Interviewer: The target is a thioredoxin-like fold domain-containing protein from unclassified Candidatus Omnitrophota.

Its sequence, possibly a single domain, is: MPIKTVEMICLPCNKCEGVEVKVREMIRNIEMINRIKILFEFKHTKTLQDITRYSLNPSQTPAILINGNVECAGKVDFILFKRRLEAIQKSC

The starting binder is: SPKIEKLLKELQKLWNEVLSQFGDDNDKAAAVFAVLMGSPNYPYFDYGEFDKPDIKITSEQKRLIRRFWRLYRRVVRAIREEEAEAA

A model of the two together, with the target as the first chain:
Amino acid sequence: MPIKTVEMICLPCNKCEGVEVKVREMIRNIEMINRIKILFEFKHTKTLQDITRYSLNPSQTPAILINGNVECAGKVDFILFKRRLEAIQKSC
Amino acid sequence: SPKIEKLLKELQKLWNEVLSQFGDDNDKAAAVFAVLMGSPNYPYFDYGEFDKPDIKITSEQKRLIRRFWRLYRRVVRAIREEEAEAA
């Protein structure tokens, strides 16, 4: 299945803006290389509703979902995240 | 679901009590939570380096965080049960 959506969910966090910038850069690169459009949404929220519905606790943000599936939670290792994006795109 | 919405409101209220113990600093509260409850299964867990001697967690902080964890597990279970019933 091709990458259609990427969603990032953060509780109030000093580091979330930096993570968001890096994720957008990686998405842009994948869009360019693969000539596709990916919808990216960043949710910066004070409420637990979104993360709890994904069975994520407050220590597991930032959370990143690809095509509605949780792929990263807590600290984002950008090397592993990039590999995961490439693996999902390759399986198309 | 009204049941799940009520539980989520209770969970949010309890998390706000936890936050008040840390001056409404969500990063600090989440990091202390992670130390007490252990790392999640995801390899990408780490809000900071609280595995070192910053273990000055008060009895009240421990109490509230453990109450939060118990309620959290109830809420997640309730969500999963409703998903299973709908299947």

Designer: Every structure and binding effect discussed here is inferred by computation, not observed.

Interviewer: The binder's Gln12, in helix 1, hydrogen-bonds to the backbone of target Lys46 and Leu48 and rests against Thr47. Is Q12E expected to keep, gain or lose binding?

Designer: It is likely to lose a great deal, and no reliable bound structure emerges. Glutamine's amide can donate hydrogen bonds to backbone carbonyls. Glutamate has nearly the same shape but normally only accepts them, and adds a negative charge, which probably explains the loss.

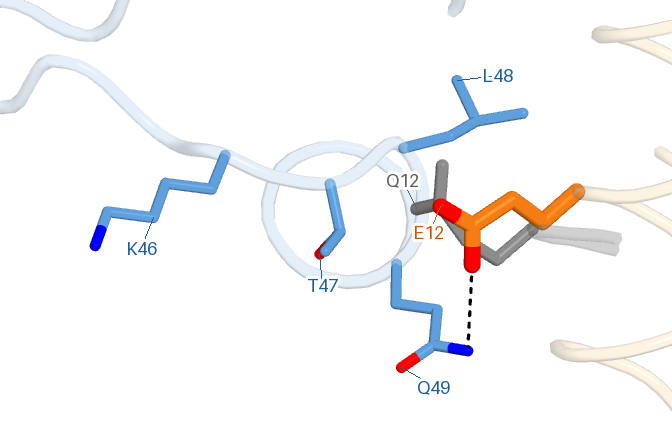
Q12E is shown by target Lys46, Thr47, Leu48 and Gln49, with the old side chain gray, the new one orange and target residues blue. Each close-up shows one of several predicted models, with close polar atoms joined by dashes; the description keeps to bonds found in a majority of the models.

Interviewer: In binder helix 2, Asp27 touches target Cys13 and hydrogen-bonds to the backbone of Asn14. Would D27H be a step backward?

Designer: Yes, predicted binding worsens. Histidine lies against target Lys15 instead, and other contacts go too, including binder Gln12's bond to target Lys46. A short carboxylate seems better suited to this backbone than a ring.

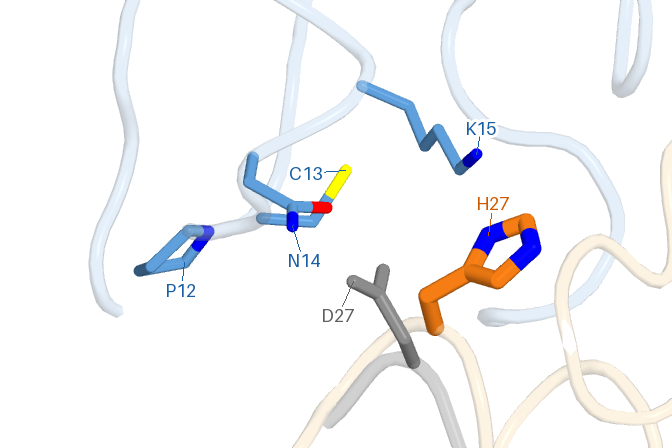
D27H is shown with target Pro12, Cys13, Asn14 and Lys15.

Interviewer: Binder Tyr72, in helix 3, contacts target Thr52, Leu56 and Asn57, and hydrogen-bonds to the backbone from Ser55 to Asn57. What is the net effect of Y72W?

Designer: A predicted gain, so this becomes the incumbent. Tryptophan covers target Ser55, Leu56 and Asn57, keeping only the backbone bond to Leu56, while binder Tyr42 leaves target Gln60. The broader ring may cover this loop well enough to outweigh the lost hydrogen bonds.

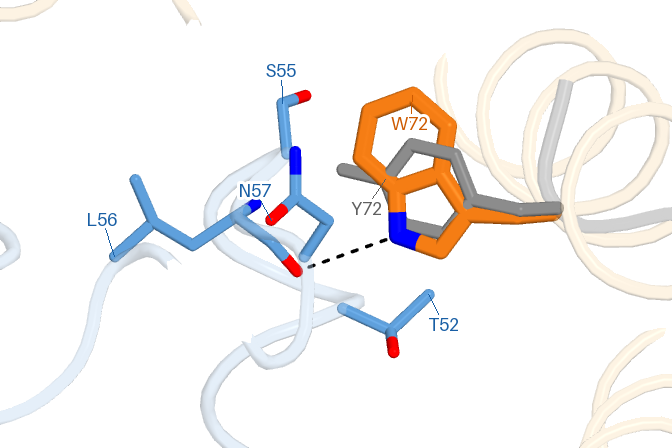
Y72W is shown with target Thr52, Ser55, Leu56 and Asn57.

Interviewer: Binder Trp15, in helix 1, sits on target Leu48 and Pro58. In helix 2, Asn26 meets target Leu11 and Pro12, and Ala30 grazes Pro58 and Ser59. Should W15I, N26L and A30S together keep, gain or lose binding?

Designer: They are likely to lose heavily, leaving no dependable docking arrangement. Removing tryptophan's wide face from a nonpolar patch is a plausible cause, but the three effects cannot be separated.

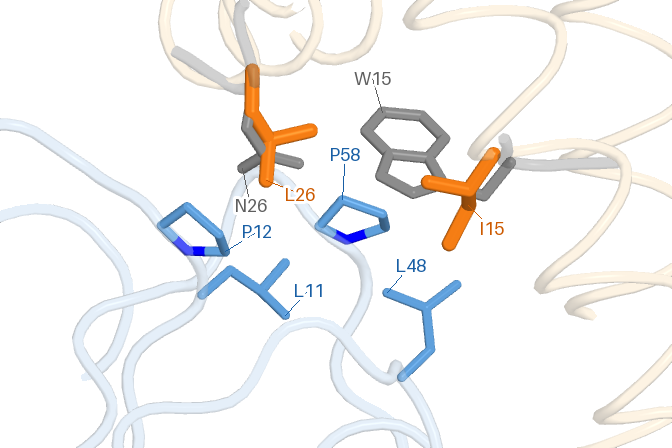
N26L and W15I, laid onto the earlier design's pose, are shown with target Leu11, Pro12, Leu48 and Pro58.

Interviewer: Binder Phe33, in helix 2, touches target Asn57. In helix 3, Ile79 contacts target Thr52 and Arg53, and Arg80 hydrogen-bonds to Ser55. Would F33I with I79T and R80I be a setback?

Designer: Yes, binding is predicted to weaken. Both new isoleucines only brush the target, and Thr79 has no lasting contact. Binder Ser39, Pro40 and Trp69 gain contacts, but these apparently cannot offset the combined loss of packing and arginine's hydrogen bond.

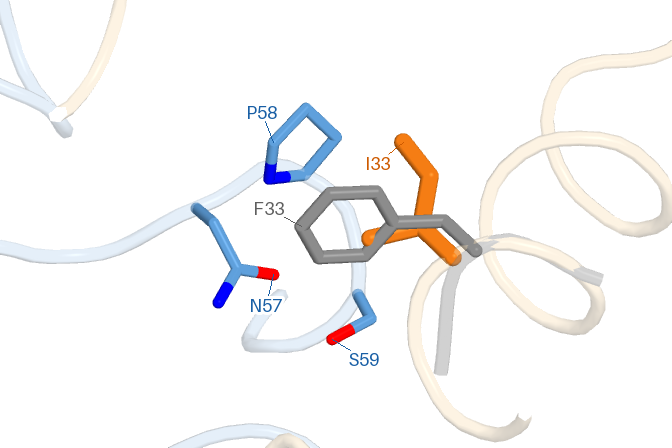
F33I is shown with target Asn57, Pro58 and Ser59.

Interviewer: Binder Val76, in helix 3, rests on target Ser55. What does V76I do overall?

Designer: It gives a net loss in predicted binding. Isoleucine reaches target Thr52 as well as Ser55, and binder Phe45 gains contact with the target's own Val76. Those additions don't explain the result, though the extra methyl might crowd a snug fit.

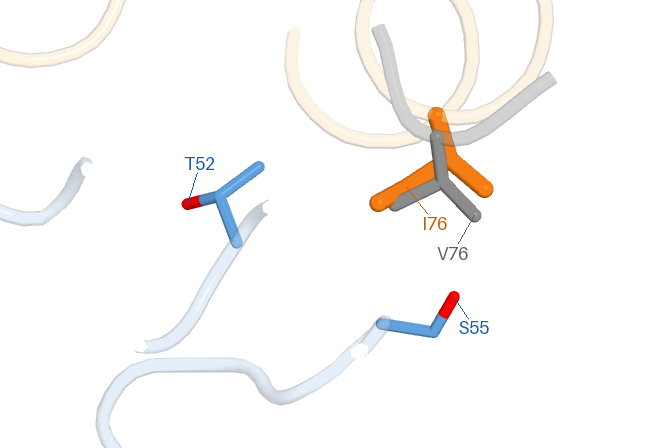
V76I is shown with target Thr52 and Ser55.

Interviewer: Binder Leu8, in helix 1, lies against target Gln49 and Thr52. Asn26 meets target Leu11 and Pro12, and Tyr42, in the binder's loop, touches target Ala73. What is expected of L8F, N26P and Y42A together?

Designer: A large loss of binding is likely, with no convincing complex. Phenylalanine could crowd the target helix, proline restricts the backbone, and alanine removes an aromatic surface. Any of these might be responsible.

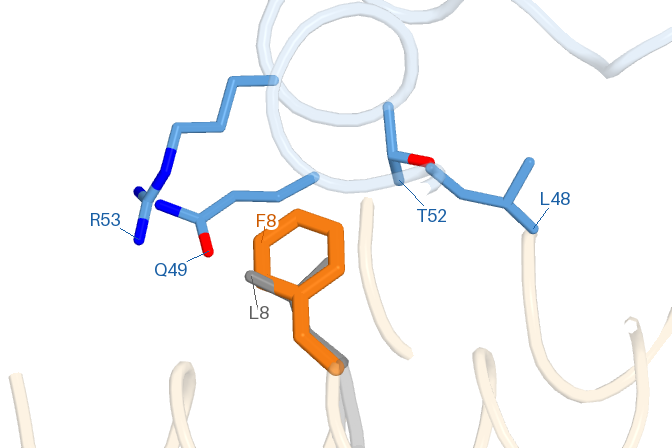
L8F, laid onto the earlier design's pose, is shown with target Leu48, Gln49, Thr52 and Arg53.

Interviewer: Binder Ile4, in helix 1, skims target Arg53, and loop residue Pro40 skims Asn57, Ser59 and Gln60. Asp27 holds target Cys13 and Asn14. Would I4V, D27W and P40S be a step backward?

Designer: Yes, modelled binding worsens. Val4 remains marginal and Ser40 makes no consistent contact. Trp27 lies on target Cys13 and Lys15 without bonding to Asn14, and binder Gln12 loses its bond to target Lys46. This echoes D27H, although the other replacements may contribute.

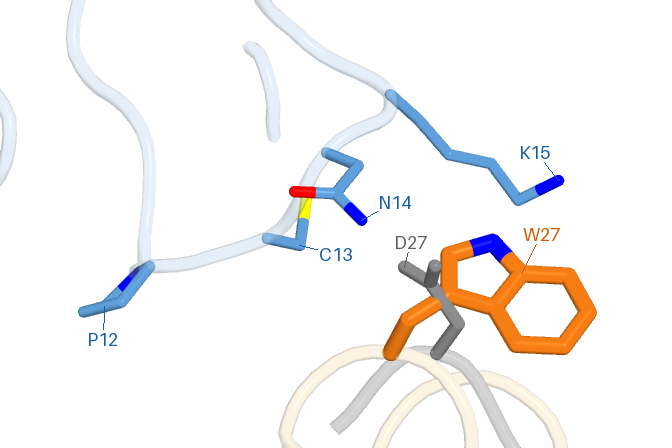
D27W is shown with target Pro12, Cys13, Asn14 and Lys15.

Interviewer: With binder Ile4 and Pro40 at those fringes, and its Val76 on target Ser55, what is the net effect of I4L, P40I and V76F?

Designer: A large predicted loss, and the binder finds no trustworthy placement. Since isoleucine alone is unfavorable at position 76, crowding by phenylalanine is plausible, but this candidate doesn't isolate it.

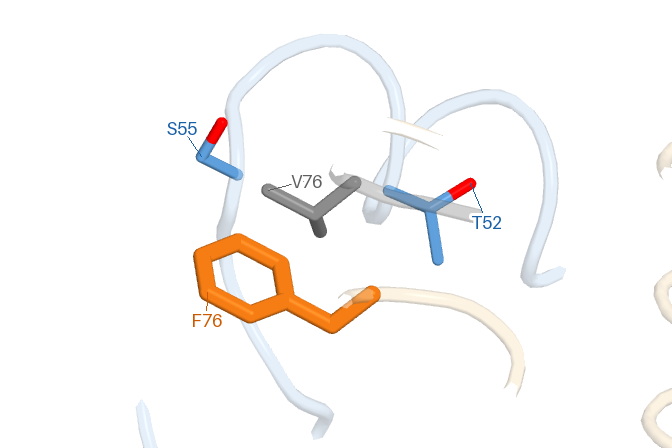
V76F is shown with target Thr52 and Ser55.

Interviewer: Binder Ala34, in helix 2, only just reaches target Ser59. Is A34G expected to keep, gain or lose binding?

Designer: It is likely to keep it, and the incumbent stays. Glycine is similarly marginal, while binder Ala30 settles against target Pro58. The alanine methyl seems to contribute little.

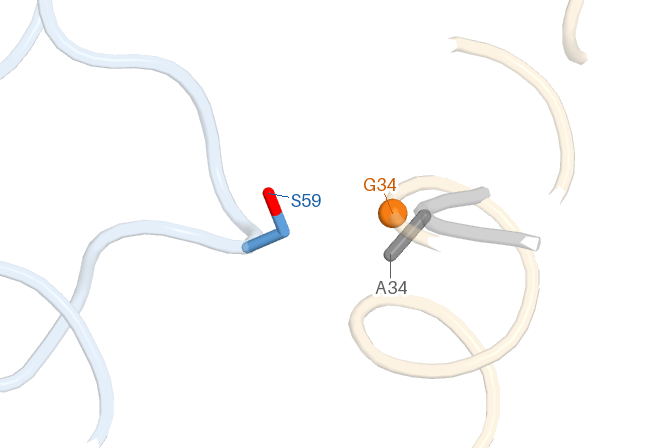
A34G is shown with target Ser59.

Interviewer: Binder Asn26 contacts target Leu11 and Pro12, and Phe33 contacts target Asn57. Binder Glu60, in helix 3, has no regular partner on the target. Would N26F, F33L and E60R set the binder back?

Designer: No, they are a predicted step forward, and all three enter the incumbent. Phe26 spans target Leu11, Pro12, Cys13 and Pro58, a largely nonpolar patch that should suit an aromatic ring. Leu33 touches target Asn57 and Pro58, while Arg60 stays uninvolved. The binder's loop also gains hydrogen bonds, from Ser39 to target Asn57, Pro40's backbone to target Gln60, and Tyr42's backbone to that of target Ala73. Better nonpolar coverage is a reasonable explanation, but no single replacement can claim the credit.

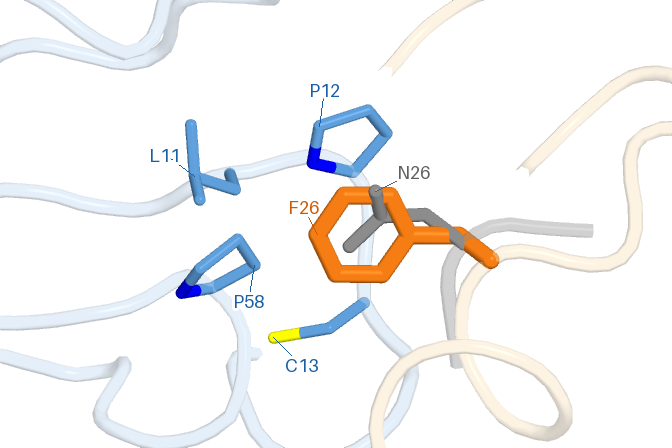
N26F is shown with target Leu11, Pro12, Cys13 and Pro58.

Interviewer: Besides Pro40's backbone bond to target Gln60, the binder's loop places Asp46 against target Lys75. Binder Phe68, in helix 3, covers target Leu48 and Pro58. What is the net effect of P40T, D46Y and F68I?

Designer: A severe predicted loss, with no credible bound arrangement. Isoleucine may leave a gap where the ring sat, threonine may loosen the loop, and tyrosine removes a negative charge beside lysine. Their shares are unresolved.

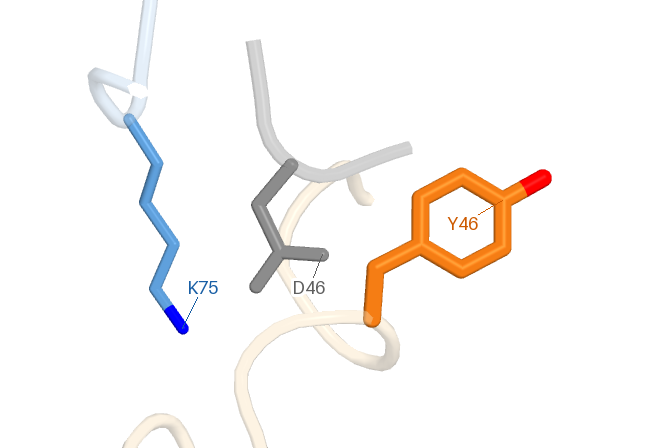
D46Y, laid onto the earlier design's pose, is shown with target Lys75.

Interviewer: Should D46T alone, at that same contact with target Lys75, keep, gain or lose binding?

Designer: It is likely to keep it, so the incumbent stands. Threonine makes no persistent target contact, suggesting that neither aspartate's charge nor its contact is essential.

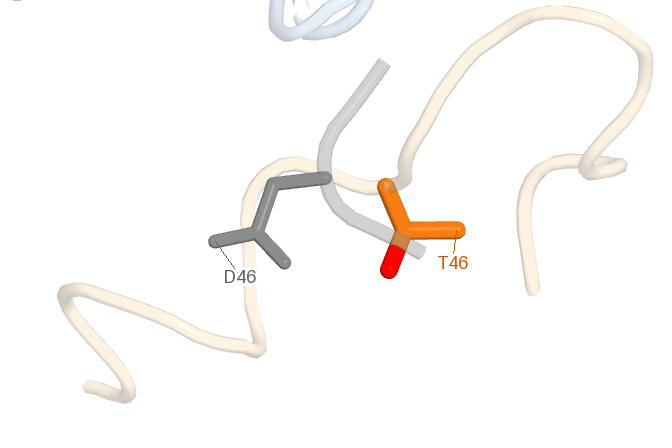
D46T is shown with the old binder laid onto the new pose and no target residue near enough to draw.

Interviewer: Binder Asp27 now touches target Cys13 and Asn14, hydrogen-bonding to both the backbone and side chain of Asn14. Would D27E be a step backward?

Designer: Yes, predicted binding drops. Glutamate merely brushes target Asn14 and Lys15. Binder Phe26 also loses target Pro12, and binder Tyr42 its bond to target Ala73. The charge is unchanged, so aspartate's shorter reach is probably what matters.

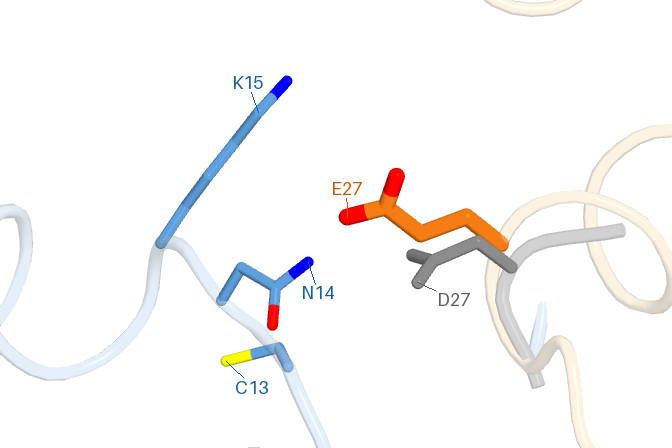
D27E is shown with target Cys13, Asn14 and Lys15.

Interviewer: The binder's Leu11, in helix 1, sits on target Leu48 and Thr52. Its loop residue Asn41 grazes target Ser59 and Ala73 through Lys75, and its Ile79 contacts target Thr52 and Arg53. What do L11Q, N41A and I79S do overall?

Designer: They bring a large net loss in predicted binding. Gln11 keeps target Leu48 and hydrogen-bonds to Thr52, and Ala41 touches target Gln60, but Ser79 disengages. Binder Gln12 and Tyr42 also shed contacts. Making both nonpolar neighbors of target Thr52 polar may cost more than the new bond returns, though neither change is isolated.

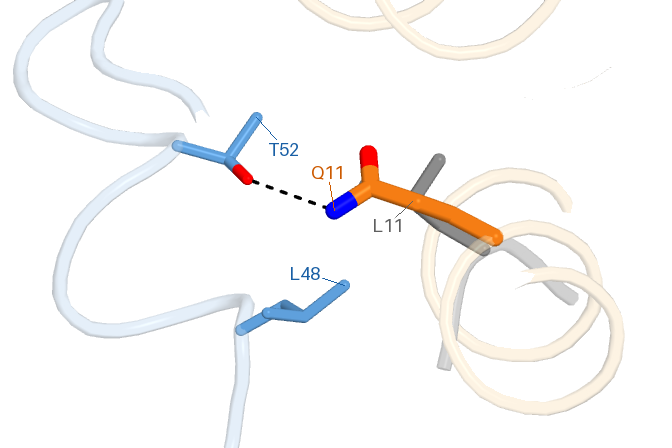
L11Q is shown with target Leu48 and Thr52.

Interviewer: Binder Gln21, in helix 1, makes no sustained target contact. Is Q21E expected to keep, gain or lose binding?

Designer: It is likely to keep it, leaving the incumbent in place. Glutamate stays clear of the target too. Unlike at position 12, this swap has no interface hydrogen bond to disturb.

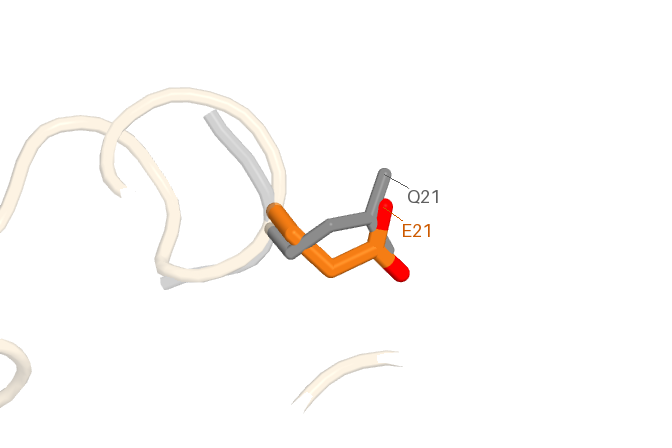
Q21E is shown with no target residue close enough to draw.

Interviewer: Phe45, in the binder's loop, lies across target Cys72, Lys75 and Val76. Would F45L be a step backward?

Designer: No, the prediction is more like standing still, and it isn't adopted. Leucine only grazes target Lys75, while binder Asn41 picks up target Gly74. Either that compensates or the ring contributes little.

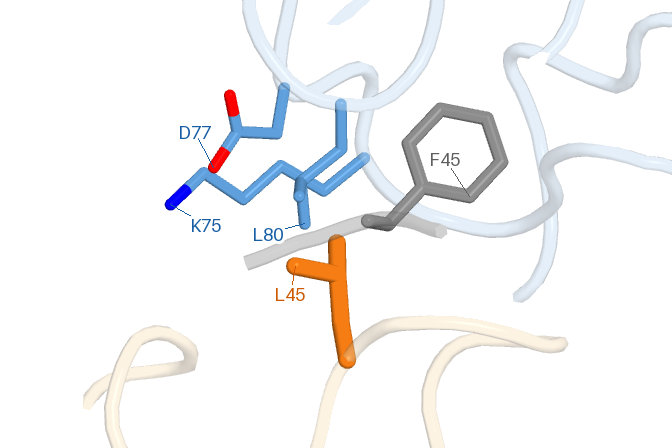
F45L, with the old binder laid onto the new pose, is shown with target Lys75, Asp77 and Leu80.

Interviewer: Binder Tyr44, in the same loop, contacts target Glu71 and Arg84. What is the net effect of Y44R?

Designer: Essentially none is predicted, so the incumbent remains. Arginine finds no stable partner, not even target Glu71, and binder Tyr42 loses that residue too. These contacts appear dispensable.

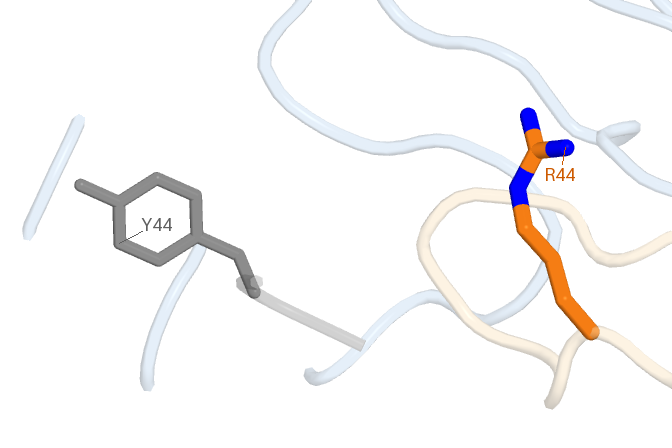
Y44R is shown with the old binder laid onto the new pose and no target residue within drawing range.

Interviewer: Which design comes out best?

Designer: The one carrying Y72W, N26F, F33L and E60R. Its interface is confidently modelled, and its predicted binding is far better than the starting binder's.

Its sequence is: SPKIEKLLKELQKLWNEVLSQFGDDFDKAAAVLAVLMGSPNYPYFDYGEFDKPDIKITSRQKRLIRRFWRLWRRVVRAIREEEAEAA

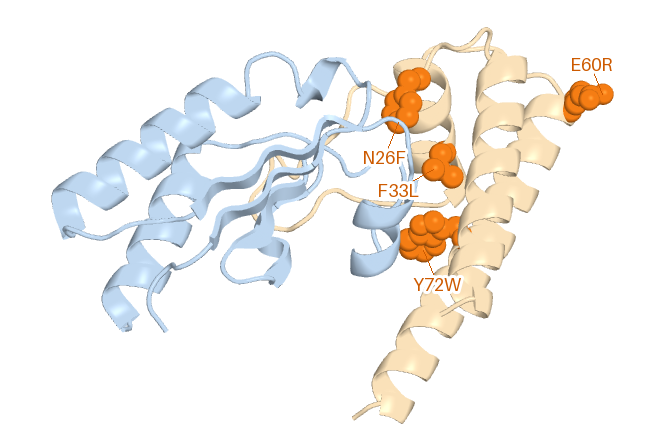
The final complex is shown with the target pale blue, the binder pale orange and side chains that differ from the start as orange spheres.

Interviewer: What does this target want from a binder?

Designer: The predictions favor precisely fitted polar anchors: glutamine at binder position 12, against the backbone of target Lys46 and Leu48, and a short aspartate at 27, against target Asn14. They also favor tryptophan at 72, over target Ser55 to Asn57, beside a compact valine at 76.

Evidence from combined replacements is less certain. It favors aromatic rings at binder positions 15, 26 and 68 and leucine at 33, around target Pro58. It also supports nonpolar side chains at 8, 11 and 79 along target Thr52, and arginine at 80 to bond with target Ser55.

Binder positions 21, 34, 44, 45 and 46 each tolerate the single replacement tried. The changes to avoid are a negative charge at 12, a longer or bulkier side chain at 27, extra bulk at 76 and, probably, smaller or more polar residues in the nonpolar center. Added contacts alone are no guarantee of better predicted binding.